The target was a pyridoxamine 5'-phosphate oxidase family protein from an Acidimicrobiia bacterium: MEDLTKPRANALLENEPVGRLGVVSDGDPYVTGCSFVHHEGTVYLRTAPGKRLSAIEAHPRVCLEVSTWESSTGEWRSIVAMGTAHLVDDPDVEALAIRLLREKYRRITRSRLEMAPDEPGADGVVVAIDLDETSARTSGTGLDDGMNPGRL

The starting design was an 89-residue minibinder: GIKITEREFDKILEAIGNGDKDRLIELLANIADKNGDVSDEEIIEFAAPFLVLLPDIDFESIRKNFGKDFAKELMKKVKERRKERRKKQ

This is the structural model for those sequences.
């Protein structure tokens, strides 16, 4: 088991569609899947009202896990990142986050999607997570360093 | 071809994030229906890239929304894209 190099950790964040977000809900751990995008040390996601959002509002310290596993080789890569979450209320930051999410998933799917005119207003709330501590690991082979905290 | 709204794209991302395969398939089917006269190939090329992102997508899940014959072709494309995605990673 080795530390994942910074370029490999960034590739994991850029290419994996789903992560697991850990929150504290009434003193208990609560983990849910999320679509996310990473940009300059911050992770953005959209979430509907519900248990996860209520937990974030009550206790903003969160943990994001992103991993992949290749069954043909047995290679795995994982990042576990701690961060502090807040609801985005700046419309410019909200628009940036939504655009980055769409750009990531359009690239991942390799689809040439044509966009139709939209109705005003998106559903859900944008949450920003300022990452501050990360641990990036891999099963081995050709990897050098993991990510340093605060270097994402 | 198939056009989607930004709101529809956001709903697809939410379903993928939640791992909600039934919701994802239903969304994709409804979007295809709204686009009028689209060919089976156009629907497959639209839907498969999203479906590949959930590992538990299977024939039975797809057949519920698309019918038996089309589900076979769509699942074939999903399996093909899964294989190609693994080669690039």

The binder's first strand paired with the target strand running from E114 to A116. Its first helix lay against the target's R46, R102 and Y105 and reached C34 and S35, while its third helix covered the target's P17, I108, T109 and L113. All structures and effects on binding described here were computed, not measured.

## Mutant 1: F50M

The binder's F50, in the third helix, rested on the target's L113. Swapping it for methionine gave a mutant inferior by the score to the starting design, which remained the running best. No reliable pose emerged, but a rigid ring may cover that leucine better than a flexible chain does.

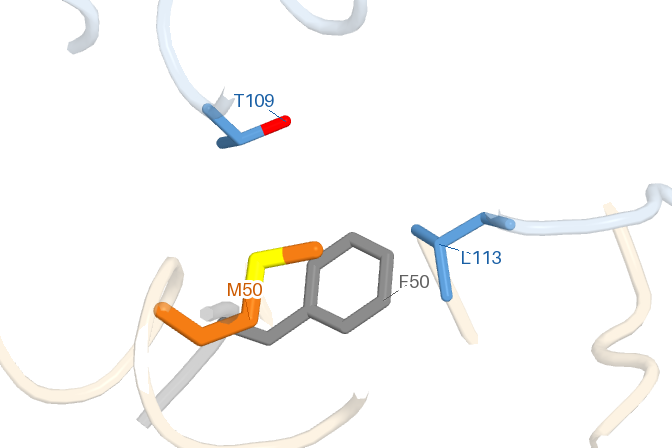
F50M near the target's T109 and L113, with the old side chain gray, the new one orange and target residues blue. Throughout, dashed lines are the polar contacts of just the one model drawn; the text counts only contacts that most of the models share.

## Mutant 2: E6M

In the binder's first helix, E6 formed a salt bridge with the target's R102, touched M115 and made a backbone hydrogen bond to the similarly charged D118. With methionine there, the score was about level, and the swap was not kept. M6 retained the M115 and D118 contacts and leaned on the target's R46. Added packing and less repulsion may have offset the lost bridge.

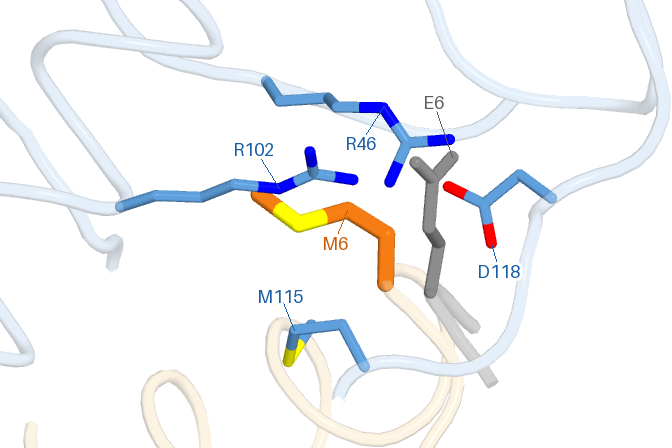
E6M among the target's R46, R102, M115 and D118, with the old binder laid onto the new pose.

## Mutant 3: T5P and E14Q

The binder's strand residue T5 touched the target's D118, and its first-helix E14 grazed the target's A48. The pair of swaps proved inferior by the score and left the placement uncertain. Proline restricts the backbone and could have distorted the strand, though neither swap was tested alone.

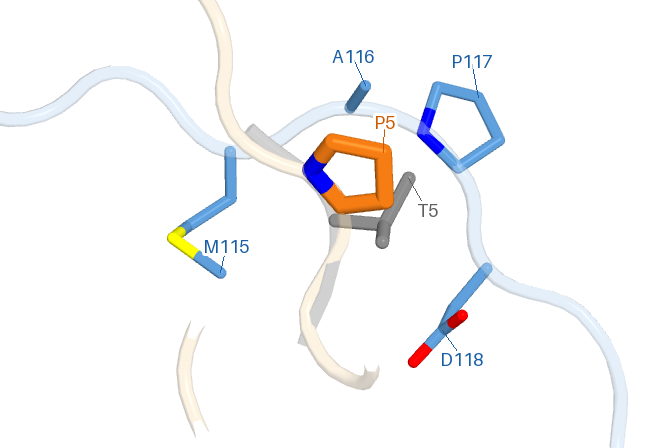
T5P laid onto the earlier pose, beside the target's M115, A116, P117 and D118.

## Mutant 4: I16Y

I16, in the binder's first helix, only brushed the target's V18 and S35. By the score, tyrosine was inferior. The complex could not be modelled with confidence; perhaps the larger, more polar ring did not fit there.

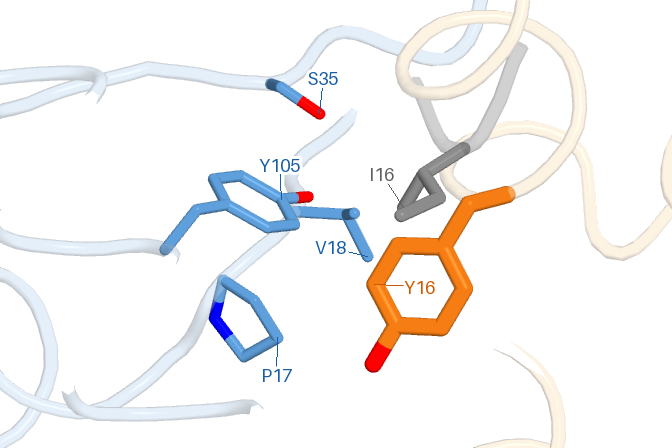
I16Y with the target's P17, V18, S35 and Y105.

## Mutant 5: G17R and R86E

The backbone of the binder's G17, in the first helix, hydrogen-bonded to the target's C34 and S35. The binder's R86, in the fifth helix, lay against the target's E70. This mutant was far inferior by the score and had no dependable pose. Arginine may have crowded a close backbone approach, and glutamate may have repelled E70.

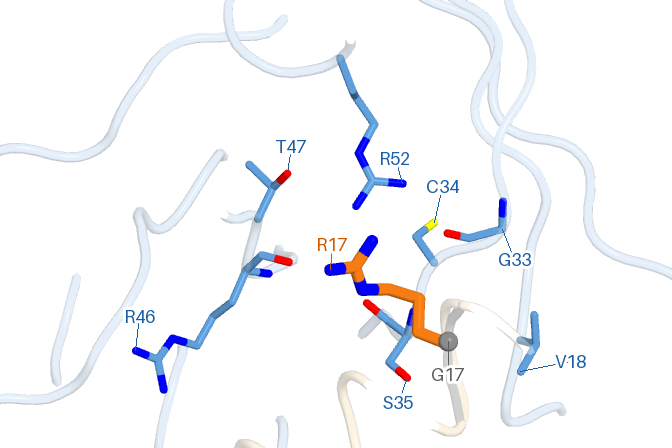
G17R laid onto the earlier pose, near target residues including V18, G33, C34 and S35.

## Mutant 6: E6Y and F46I

The binder's E6 bridged to the target's R102, whereas its third-helix F46 had no steady partner. The mutant came out roughly even with the running best and was set aside. Y6 hydrogen-bonded to the target's R102 and packed against R46, I98 and M115, and I46 reached the target's L113. These gains may have been cancelled elsewhere, as the binder's D10 lost its bridge to R46 and its I4 left M115.

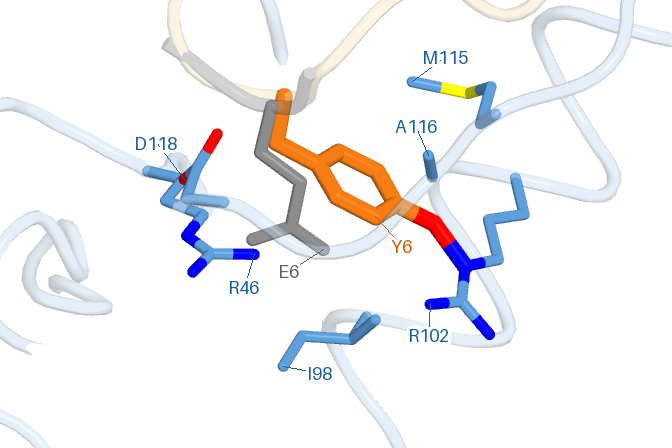
E6Y near the target's R46, I98, R102 and M115, with the old binder laid onto the new pose.

## Mutant 7: E6R and D10Q

Two acids on the binder's first helix, E6 and D10, paired with the target's R102 and R46, respectively. Replacing both made the design far inferior by the score, with no trustworthy pose. A likely reason was that the swaps removed two negative charges and added a positive one opposite those arginines.

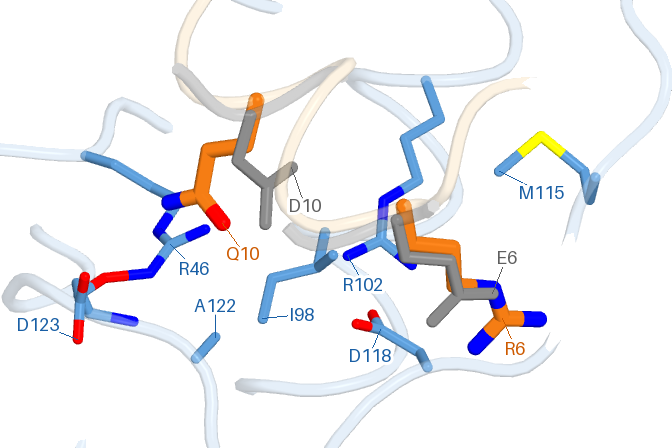
E6R and D10Q laid onto the earlier pose, near target residues including R46, R102 and D118.

## Mutant 8: L13I

The binder's L13, in the first helix, packed against the target's Y105 and made a backbone hydrogen bond to S35. Isoleucine was far superior by the score, and this mutant became the running best.

I13 kept both contacts and added packing against the target's R102. Nearby, the binder's I16 met the target's Y105, and its F9 traded the target's L113 for M115. Isoleucine has the same atoms as leucine but branches nearer the backbone, a shape that may have seated the helix more snugly.

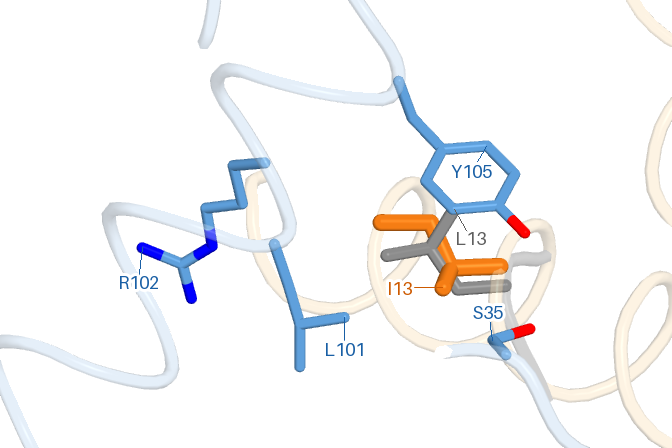
L13I with the target's S35, L101, R102 and Y105.

## Mutant 9: G17S

With L13I carried forward, serine replaced the binder's G17, whose backbone bonded to the target's C34 and S35. The result was far inferior by the score, and no convincing pose was found. This single swap suggested that even a small side chain obstructed the meeting of the two backbones.

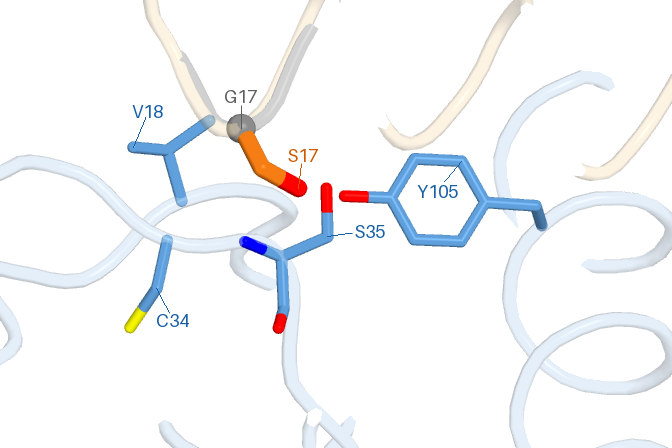
G17S laid onto the earlier pose, beside the target's V18, C34, S35 and Y105.

## Mutant 10: I4L and G17R

The binder's strand residue I4 touched the target's L113 and M115 and shared backbone hydrogen bonds with E114 and A116. The binder's G17 sat against the target's C34 and S35. By the score, the double swap was far inferior. Its pose was unresolved, and since losing glycine could have explained that alone, little was learned about leucine.

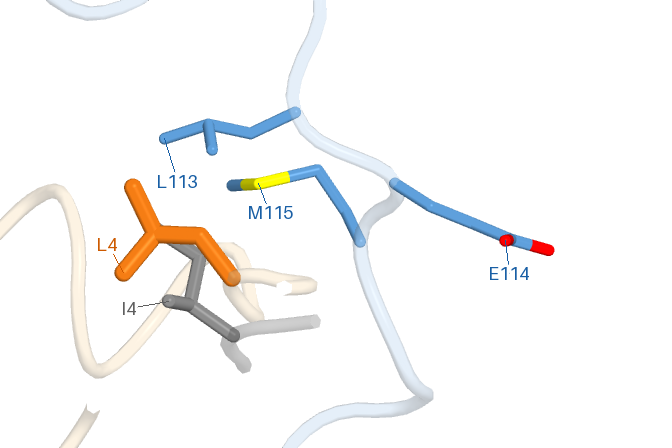
I4L laid onto the earlier pose, next to the target's L113, E114 and M115.

## Mutant 11: E6D and E45D

In the running best, the binder's E6 packed against the target's R102 and M115 and bridged to R102, while its third-helix E45 made no lasting contact. Shortening both acids left the design far inferior by the score.

D6 bridged to both R46 and R102 of the target but sat near its acidic D118. The binder's D10 lost a bridge to R102, and its F9 left the target's R106 and M115, although its I13 gained packing. The shorter side chain may have drawn the helix out of position, but an effect of E45D could not be excluded: aspartate generally suits helices less well than glutamate.

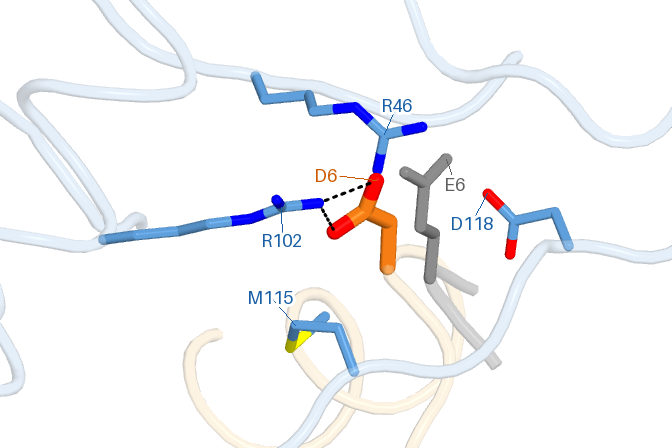
E6D among the target's R46, R102, M115 and D118, with the old binder laid onto the new pose.

## Mutant 12: G17A and K87R

These swaps changed the binder's G17, next to the target's C34 and S35, and its fifth-helix K87, which had no stable partner. The mutant was far inferior by the score and could not be placed reliably. Given the serine result, alanine's methyl group was the likelier cause.

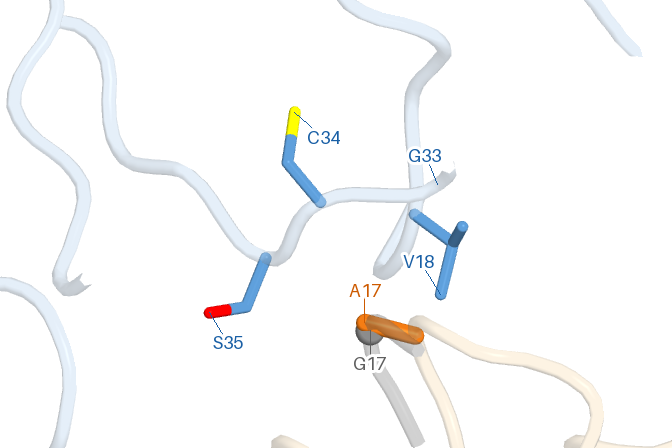
G17A with the target's V18, G33, C34 and S35.

## Mutant 13: R81E and K88R

In the binder's fifth helix, R81 skimmed the target's T109 and K88 had no consistent contact. Together the swaps were superior by the score, and both joined L13I in the running best.

E81 found no steady partner, and R88 lay near the target's R110, a like charge, so the local contacts did not explain the gain. Farther away, the binder's E6 touched the target's P117, its R7 hydrogen-bonded to the backbone of G121, and its F9 regained L113. Neither swap could be credited separately.

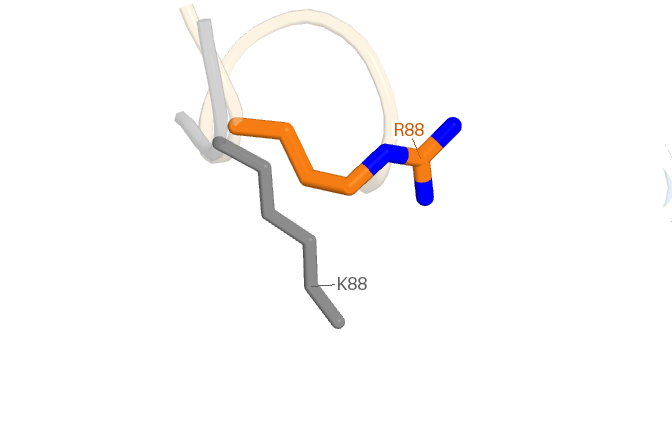
K88R, with no target residue near enough to be drawn.

## Mutant 14: I13L and I16L

The binder's I13 packed against the target's R102 and Y105, and its I16 lightly touched P17, V18 and Y105. Leucine at both positions was far inferior by the score, with no credible pose. Undoing L13I probably accounted for part of this, and I16L may have added to it.

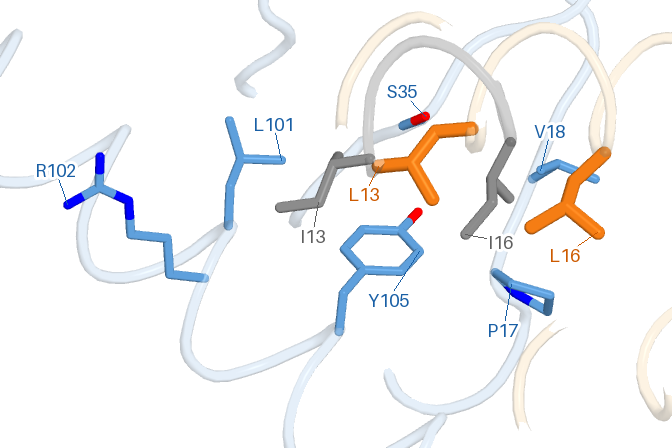
I13L and I16L with the target's P17, V18, S35, L101, R102 and Y105.

## Mutant 15: D10Q and R86N

The binder's D10 bridged to the target's R46 and R102, and its R86 rested on the target's E70. The score marked this mutant as far inferior. Q10 merely packed against R46, while N86 hydrogen-bonded to E70. The pose shifted, and the binder's E6 lost its backbone bond to the target's A116. Removing an acid that held two arginines was a plausible cause, though D10Q was never tested alone.

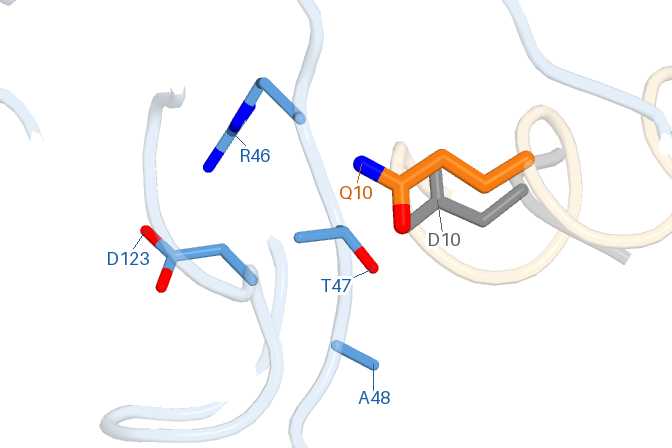
D10Q near the target's R46, T47, A48 and D123, with the old binder laid onto the new pose.

## Mutant 16: I2V and E6R

The binder's loop residue I2 touched the target's L113 and paired with the backbone of E114. The binder's E6 bridged to the target's R102 and lay along M115, A116 and P117. This combination was inferior by the score. V2 kept only glancing contacts, and R6 put a positive charge beside R102. Reduced packing and charge repulsion may both have contributed.

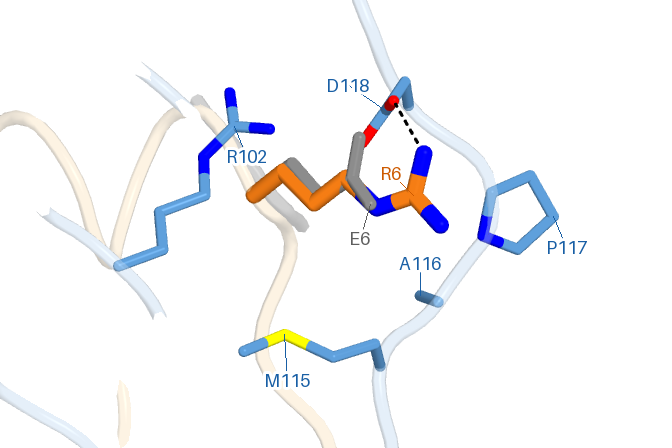
E6R with the target's R102, M115, A116, P117 and D118.

## Mutant 17: F9E and I13A

In the binder's first helix, F9 nestled among the target's R102, Y105, R106, L113 and M115, and I13 also packed against R102 and Y105. The mutant was far inferior by the score and yielded no clear pose. Together, the swaps probably stripped nonpolar bulk from the middle of the interface and put a charge where it would be costly to bury.

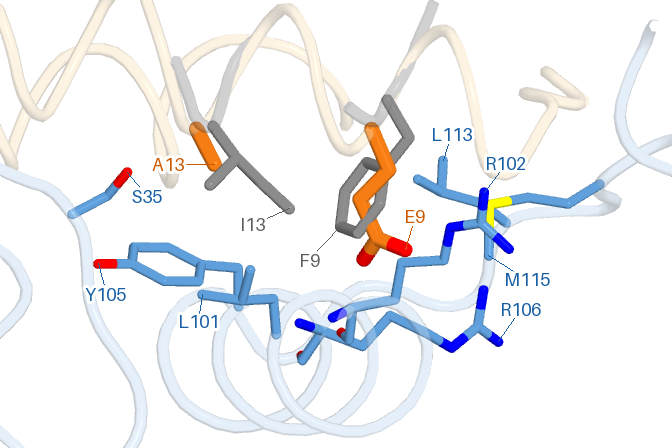
F9E and I13A laid onto the earlier pose, near target residues including R102, Y105, R106, L113 and M115.

## What this target wanted

The overall best was mutant 13, carrying L13I, R81E and K88R: GIKITEREFDKIIEAIGNGDKDRLIELLANIADKNGDVSDEEIIEFAAPFLVLLPDIDFESIRKNFGKDFAKELMKKVKEERKERRKRQ

It was far superior to the start by the score, and its interface was predicted with confidence.

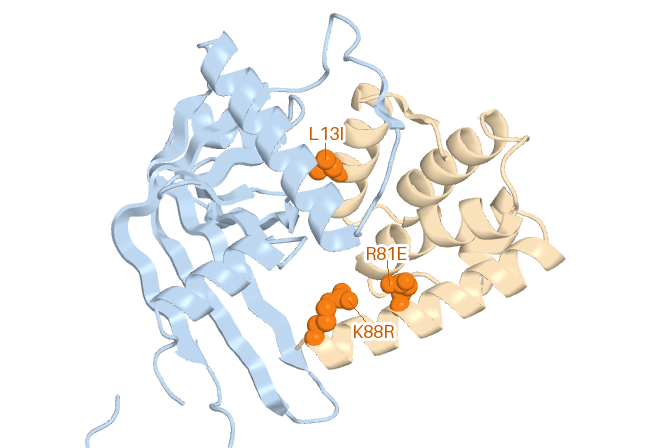
The final complex, with the target pale blue, the binder pale orange and the side chains that differ from the start as orange spheres.

The predictions favored a first helix with isoleucine at binder position 13, against the target's R102 and Y105, and glycine at 17, against the backbone of C34. Single swaps supported both. Paired swaps also pointed to the binder's aromatic F9 and to its acidic D10, facing the target's R46 and R102. Binder position 6 accepted glutamate, methionine or, alongside F46I, tyrosine, whereas mutants with arginine or aspartate there fell behind.

Around that helix, the modelled interface relied on the binder's I2 and I4 pairing with the target strand, and on its nonpolar F46, P49, F50 and L53 covering the target's P17, I108, T109 and L113. The binder's E81 and R88 were favored as a pair, for unclear reasons. The predictions argued against any side chain at binder position 17, tyrosine at 16 and methionine at 50, and more tentatively against proline in the strand or a neutral residue at 10.